# Tuning a nanobody against a bacterial SCP domain

An arginine in a helix is the most distinctive residue of this site on a bacterial SCP domain-containing protein. It is the only strongly basic side chain in a patch rich in aromatic rings and loops.

Target: MLRLTNEARSVARTCGDTAYPAVPPVMGDGRLDAAADAHAVDMGTRAYFSHTSLDGRSPGDRITAAGYAWRTYGENIAAGYGSPGAVVQGWLASAGHCRNLMNPAFTQLGVGHADVPGSPYGDYWVQNFATPAA

Starting nanobody: EVQLVESGGGLVQAGGSLRLSCAASGFTFSINIVTWYRQAPGKEREWVAAIGSEGYTDYADSVKGRFTISRDNSKNTVYLQMNSLKPEDTAVYYCNVEVPRNLIDIDDYWGQGTQVTVSS

Modelled complex:
């Protein structure tokens, strides 16, 4: 998912009514991956679909709990997509999600995917974008 | 049109009980988390309790053992039973739901709030 995200960022595009030039690639980060993966697993195992965890944590709270001191962050989530390519295209087709993908203020990315048989949607996908505080 | 309407607030003595309701129209509760928040004057909004579609619940530490969140799908309503109320529970209580429009887009809805006042 990181490679596909950077491929999307390398091309100028319009997200809804906002035009973006090609933007620099984001770097992977293991702490952001941990936060993203844990949220994907939680959504599947506890049967919900939301940016706010069942325990009340925001995406920023989850990133902080994973040891990442952020200056800014953004989150994209999706459910039911069968591949990383399908989910990235789905996010690009949505104005708000596309703006997160193309946001030049973000420098790092964590990615998460959970396949949870028996859950409402089966598959859960998370992108956690961030820029470190220092 | 999605709407959330809270009700059941009021004035109660410390140690008393209230039951709040969050009634939804324009959609049916499904796999969504329904969440209660509260905000006291001059304070930041505080997460209180949440319920998922399969009955999973969680509570802020400050209310565990005293508050119970539940849902009645036949009435499209979520309840917050508040027992052993304390003056520090005084706040406007809001319900919130995130409603998926599809597998990727989520809309965020808030009720107008209901006042709870606990006198000592």
């Amino acid at each position: 998912m990181l490679r596909l995200t950077n491929e999307a960022r390398s091309v100028a595009r319009t997200c809804g009514d906002t035009a973006y030039p090609a933007v620099p690639p984001v770097m992977g980060d293991g702490r952001l991956d941990a936060a993203a993966d844990a949220h994907a697993v939680d959504m599947g195992t506890r049967a919900y679909f939301s940016h706010t965890s069942l325990d009340g944590r925001s995406p920023g709270d989850r990133i902080t709990a994973a040891g990442y001191a952020w200056r800014t962050y953004g989150e994209n989530i999706a459910a039911g997509y069968g591949s990383p390519g399908a989910v990235v295209q789905g996010w690009l087709a949505s104005a708000g999600h596309c703006r997160n993908l193309m946001n030049p203020a973000f420098t790092q990315l964590g990615v998460g995917h959970a396949d949870v048989p028996g859950s409402p949607y089966g598959d859960y996908w998370v992108q956690n974008f961030a820029t470190p505080a220092a | 049109e999605v709407q959330l309407v809270e009700s059941g607030g009021g004035l109660v003595q410390a140690g008393g009980s209230l039951r709040l309701s969050c009634a939804a129209s324009g959609f049916t509760f499904s796999i969504n988390i329904v969440t209660w928040y509260r905000q006291a004057p001059g304070k930041e909004r505080e997460w209180v309790a949440a319920i998922g579609s399969e009955g999973y619940t969680d509570y802020a530490d400050s209310v565990k053992g005293r508050f119970t969140i539940s849902r009645d799908n036949s009435k499209n309503t979520v309840y917050l039973q508040m027992n052993s109320l304390k003056p520090e529970d005084t706040a406007v209580y809001y319900c919130n739901v995130e409603v998926p429009r599809n597998l990727i887009d989520i809309d965020d809805y808030w009720g107008q709030g209901t006042q709870v006042t606990v006198s000592s």

Nothing here is measured in a lab: the structures are computed, and each effect is judged from how the modelled interface scores. Numbering runs sequentially along each chain, with no antibody scheme. Every round modifies the current lead, and all substitutions are in the binder.

## Round 1: E54R/Y56Q

In CDR2, E54 rests on target A47 and Y56 on target R46. With both replaced, predicted affinity rises, and the pair becomes the current lead. R54 keeps the A47 contact, while Q56 only grazes target R46 and L54. Binder D58 also ends up near the like charge of target D55, so the contacts don't explain the gain.

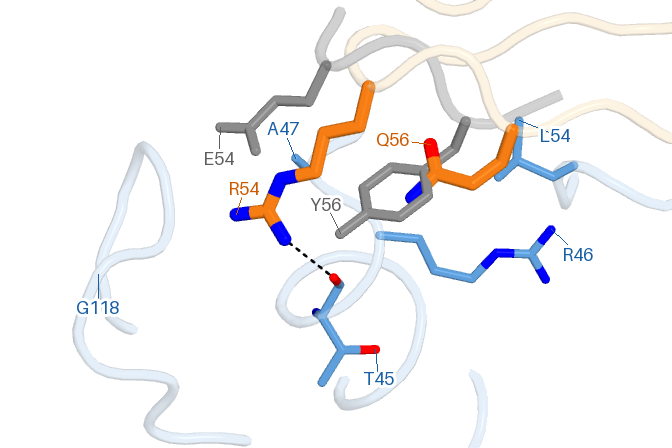
E54R/Y56Q near target R46, A47 and L54, with old side chains gray, new ones orange and target residues blue. The close-ups each come from a single predicted structure, whose polar contacts are dashed; the text counts only contacts that most of the models share.

## Round 2: Q56F/L103F

Q56 makes little contact. L103, in CDR3, pairs backbones with target A79 and lies against A79, Y81 and Y121. The variant scores above the current lead and replaces it.

F56 restores packing on target R46, and F103 keeps the backbone bond and both tyrosines. Binder D105 gains a hydrogen bond to target H97, and the like-charge approach disappears. Either ring could be responsible, since aromatics suit both arginine and tyrosine neighbours.

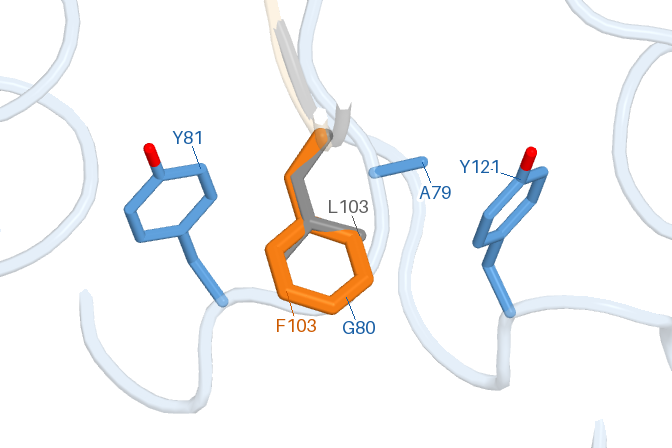
L103F beside target A79, Y81 and Y121.

## Round 3: E98H/I104H

Within CDR3, E98 hydrogen-bonds to target S50. I104 nestles among target A78, Y81, G90 and W91, with a backbone hydrogen bond to H97. Predicted affinity falls sharply, so the lead stays.

H98 still bonds to S50, and H104 adds bonds to Y81 and the G90 backbone. Burying a polar ring in a greasy pocket may cost more than those bonds repay, though losing the acid at 98 could matter too.

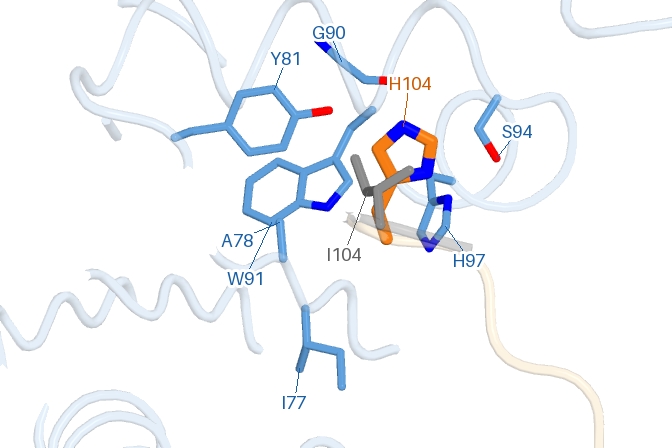
I104H among target A78, Y81, G90, W91 and H97.

## Round 4: P100M

CDR3's P100 leans on target F49. Methionine is expected to help and is carried forward. It touches both F49 and target Y121, although binder D105 loses its bond to target H97. The likely benefit is a longer, flexible, nonpolar chain that spans the two rings.

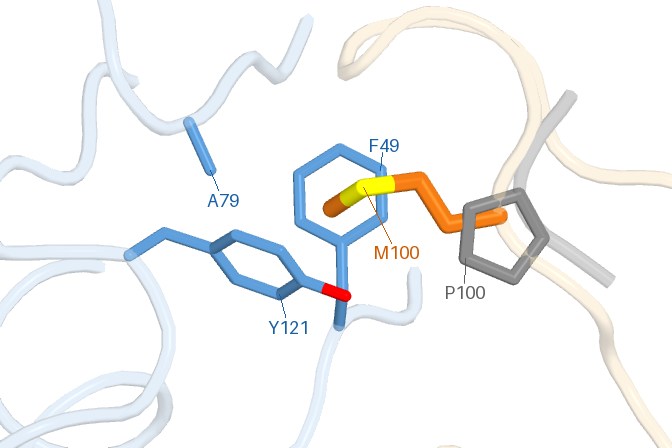
P100M with target F49, A79 and Y121.

## Round 5: N32T/F103L

N32, in CDR1, has no stable partner, while F103 now touches target Y121 and bonds to the A79 backbone. This pair scores far below the current lead and is dropped.

T32 finds no partner either, and L103 regains its original contacts. Binder S53 loses its backbone pairing with target A47, and binder D58 again nears target D55. Those distant shifts may contribute, but neither substitution is isolated.

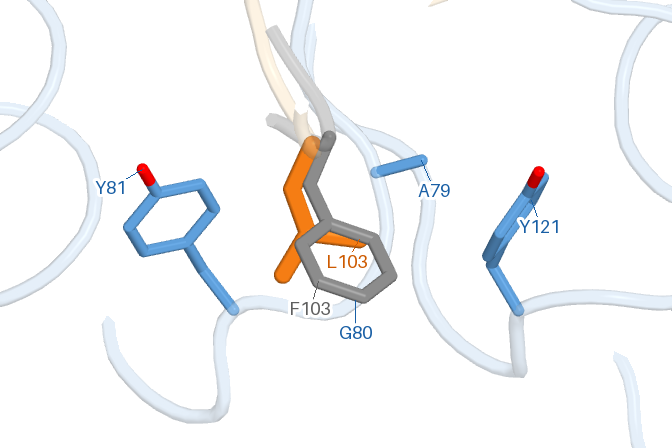
F103L next to target A79, Y81 and Y121.

## Round 6: D58P/E98D

D58, in CDR2, forms a salt bridge with target R46 and touches L54 and D55; E98 bonds to target S50. The change is expected to hurt badly and is discarded. No reliable binding mode emerges, so new contacts can't be read. Proline removes the bridging charge, and the shorter aspartate may struggle to reach S50.

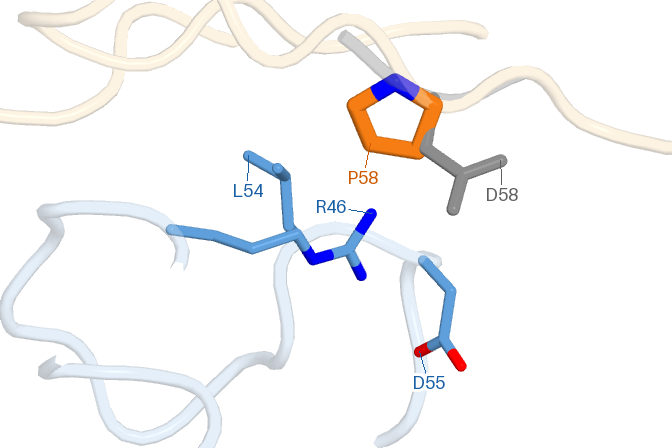
D58P laid onto the earlier design's pose, near target R46, L54 and D55.

## Round 7: G52K/F103R

CDR2's G52 just brushes target A47 and L54, and F103 sits against target Y121. Predicted affinity falls steeply, leaving the lead unchanged. Again the model cannot place the nanobody with confidence. Lysine may be too large for the glycine's space, and arginine brings charge to an aromatic patch.

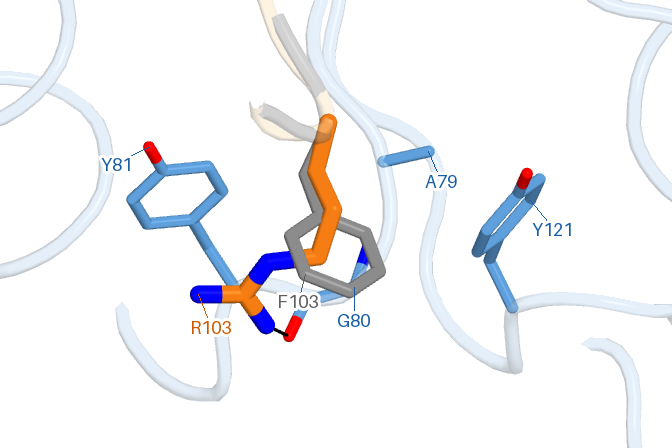
F103R with target A79, Y81 and Y121.

## Round 8: I51T/F56L

I51, in CDR2, skims target L54, and F56 lies on target R46. The result scores well below the current lead and is set aside.

T51 still skims L54, and L56 touches R46 and L54. However, binder S53 loses its backbone pairing with target A47, and binder R54 lets go of target S119 and P120, contacts it has picked up since round 1. CDR2 probably sits differently, through either substitution.

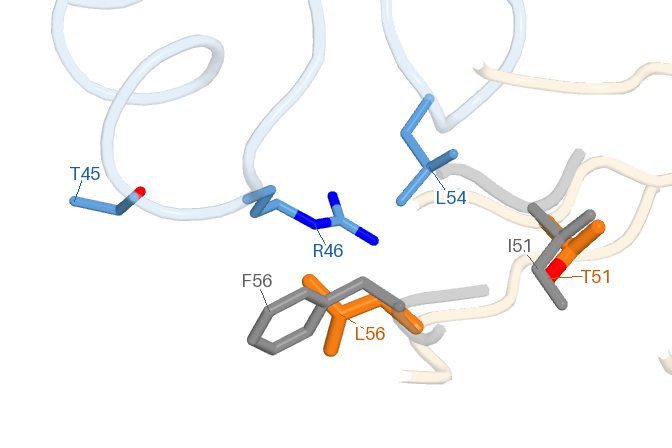
I51T/F56L near target T45, R46 and L54.

## Round 9: M100R/F103L

M100 spans target F49 and Y121, and F103 shares Y121. Together the substitutions are expected to hurt greatly, and neither is kept.

R100 retains both rings and adds hydrogen bonds to Y121 and the target A79 backbone. L103 touches target Y81 instead of Y121, and binder I104 slips off target G90. Burying a charge may be costly, though F103L, shared with round 5, is equally suspect.

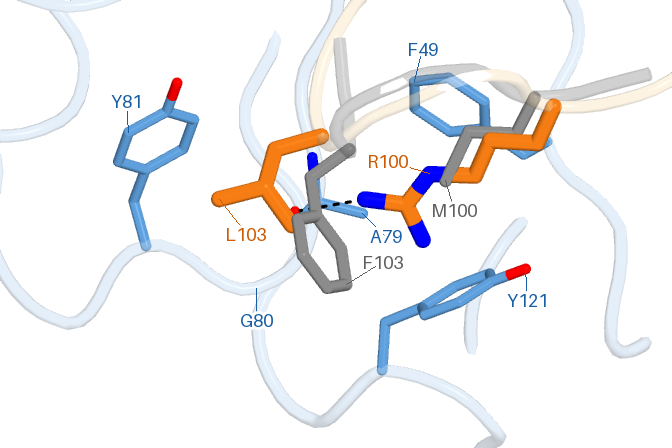
M100R/F103L among target F49, A79, Y81 and Y121.

## Round 10: N32V/F56H

N32 still lacks a steady contact, and F56 rests on target R46. Predicted affinity rises, making this the current lead. V32 reaches target F49, while H56 keeps the R46 packing and adds a hydrogen bond to its backbone. Both the nonpolar contact and the ring that can hydrogen-bond are plausible contributors.

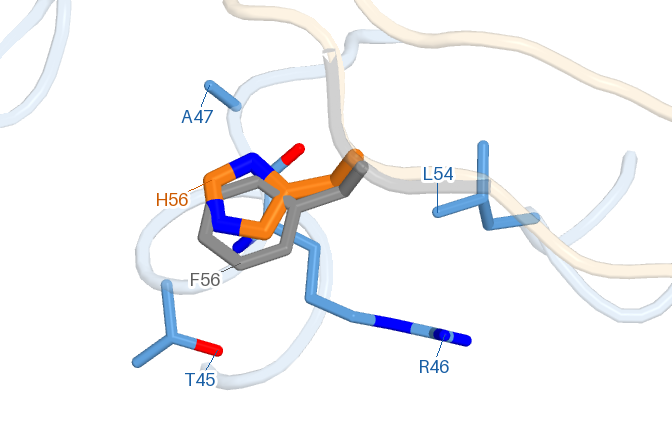
F56H beside target R46, A47 and L54.

## Round 11: G52P/D58Y

G52 lightly contacts target A47, Y48 and L54, and D58 holds the salt bridge to target R46. The variant scores far below the current lead, which stands.

Y58 touches R46 and L54 but cannot pair charges. P52 makes only glancing contact, binder S53 loses its bonds to A47, and L54 now meets binder W47 instead of I33. A distorted loop and the missing bridge could each account for the drop.

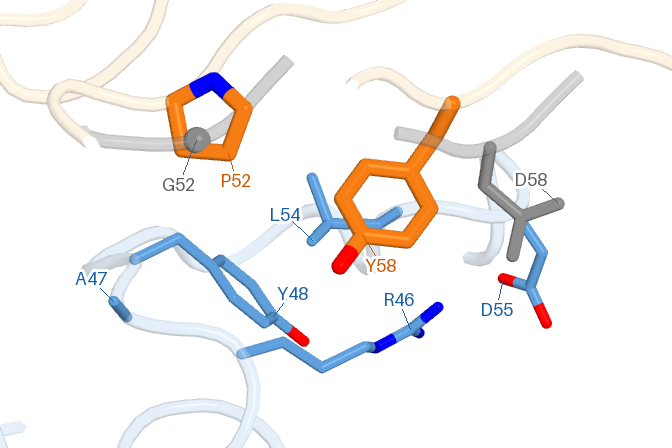
G52P/D58Y near target R46, A47, Y48, L54 and D55.

## Round 12: I33Y

I33, in CDR1, lies against target Y48, S50 and L54. Tyrosine is expected to hurt, so isoleucine stays. Y33 keeps those neighbours, touches target T52 and bonds to the backbone of target T52 and S53. The contacts don't explain the decline; perhaps the larger ring fits less comfortably.

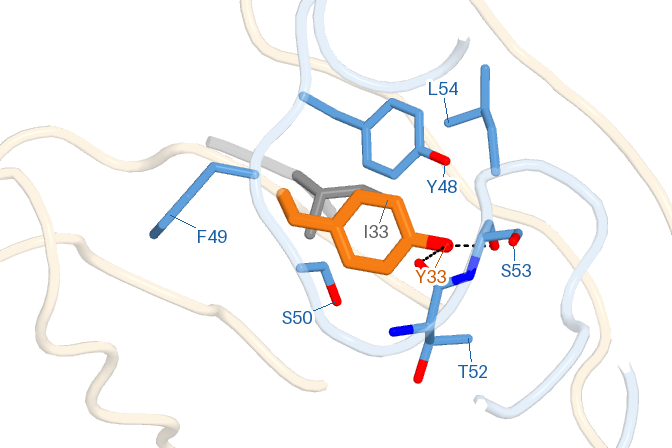
I33Y with target Y48, S50, T52, S53 and L54.

## Round 13: G52N

G52 sits at the fringe of target A47, Y48 and L54. With asparagine, predicted affinity falls a long way, and glycine is retained.

N52 bonds to the target R46 backbone, but binder S53 loses its backbone pairing with A47. Binder R54 also leaves target S119, and binder V32 leaves target F49. This lone substitution suggests that the loop needs glycine's small size or backbone freedom.

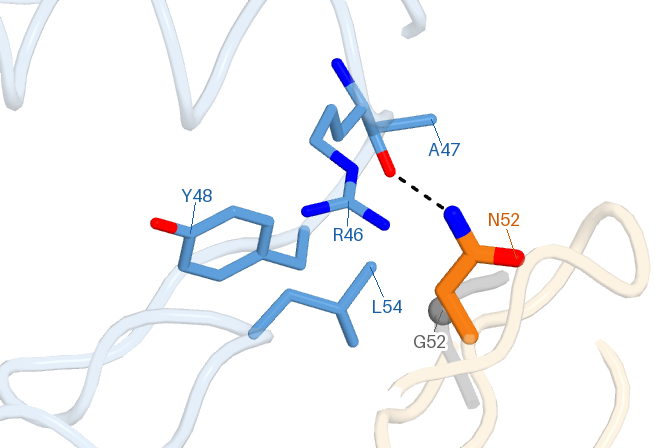
G52N beside target R46, A47, Y48 and L54.

## Round 14: G52P/D105E

G52 has the same light contacts, and D105, in CDR3, hydrogen-bonds to target S94. The pair scores far below the current lead and is rejected. The modelled complex is too uncertain to interpret. Trouble at 52 would fit the earlier rounds, leaving glutamate's own effect unknown.

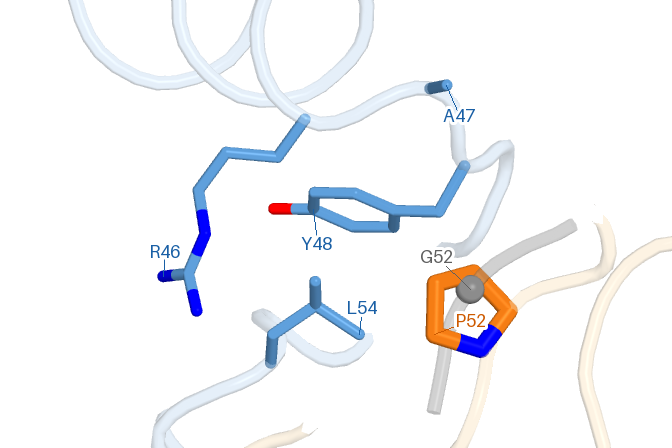
G52P near target R46, A47, Y48 and L54.

## Round 15: R54Y/E98Y

R54 touches target A47, S119 and P120 and bonds to the G118 backbone; E98 bonds to target S50. The tyrosines are expected to hurt severely and go no further.

Y54 preserves everything but S119, while Y98 touches S50 without bonding to it. That lost bond may matter, but H98 keeps it in another poorly scoring pair, so glutamate's charge and reach together may be what counts.

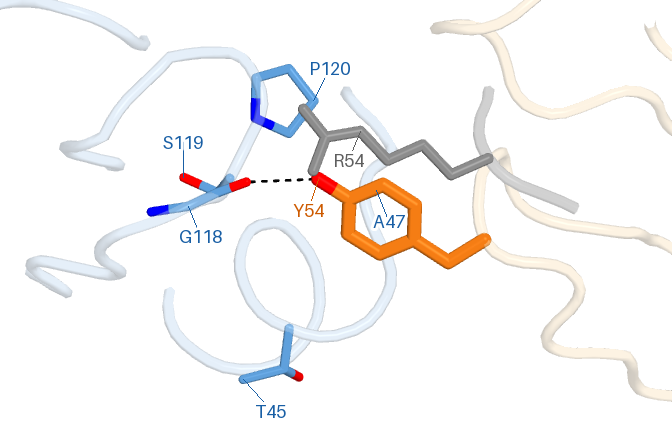
R54Y with target A47, G118, S119 and P120.

## Round 16: F103W/I106L

F103 contacts target A79 and Y121, and I106, in CDR3, lies across target F49, S50 and I77. Predicted affinity falls heavily, so the lead holds.

W103 adds target Y81, but L106 misses I77 and binder V32 loses F49. Extra bulk at 103 or shifted branching at 106 may disturb a close fit.

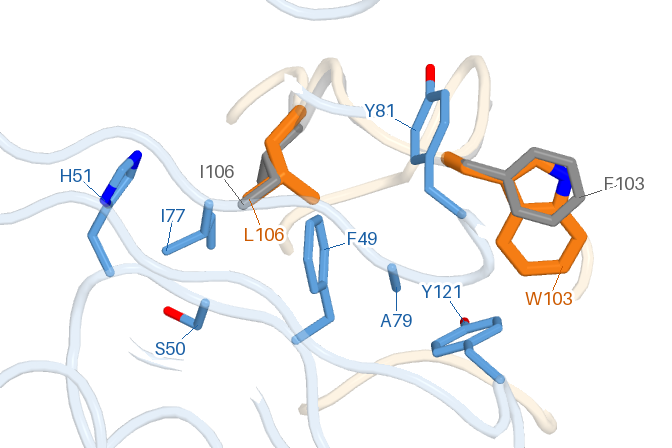
F103W/I106L among target F49, I77, Y81 and Y121.

## The resulting design

The best design comes from round 10 and carries N32V/E54R/Y56H/P100M/L103F. It scores far above the start, with a confidently modelled interface.

Final nanobody: EVQLVESGGGLVQAGGSLRLSCAASGFTFSIVIVTWYRQAPGKEREWVAAIGSRGHTDYADSVKGRFTISRDNSKNTVYLQMNSLKPEDTAVYYCNVEVMRNFIDIDDYWGQGTQVTVSS

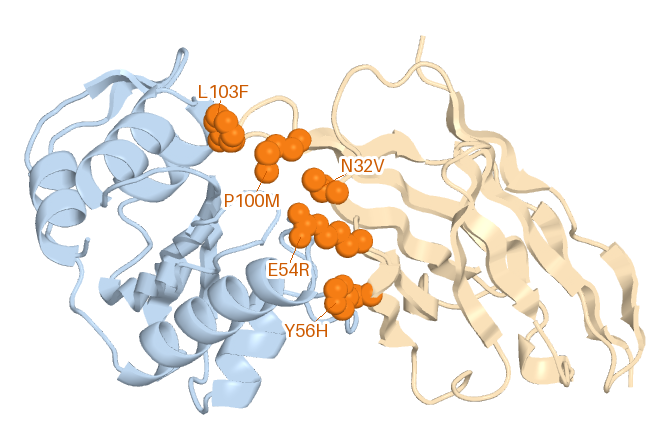
The whole final complex, with the target pale blue, the binder pale orange and side chains that differ from the start as orange spheres.

## What this target wants

The predictions favor nonpolar side chains on the target's aromatics. Binder V32, M100 and I106 gather around target F49, binder M100 and F103 share target Y121, and binder I104 fills the pocket by target W91. Methionine at 100 is the one gain shown in isolation. Binder I33, on target Y48 and L54, does better than tyrosine.

Around target R46, they favor an acid at binder 58, a ring such as histidine at 56, and glycine at 52, which seems to let binder S53 bond to the target A47 backbone. Binder R54 reaches the target's G118–P120 loop, while binder E98 and D105 hold target S50 and S94. Most of these preferences rest on paired substitutions, so they are tentative.

The predictions argue against replacing binder G52, removing the acids at 58 and 98, or putting polar or charged groups into CDR3's hydrophobic contacts. Extra hydrogen bonds are no guarantee either: several variants gain them and still score lower.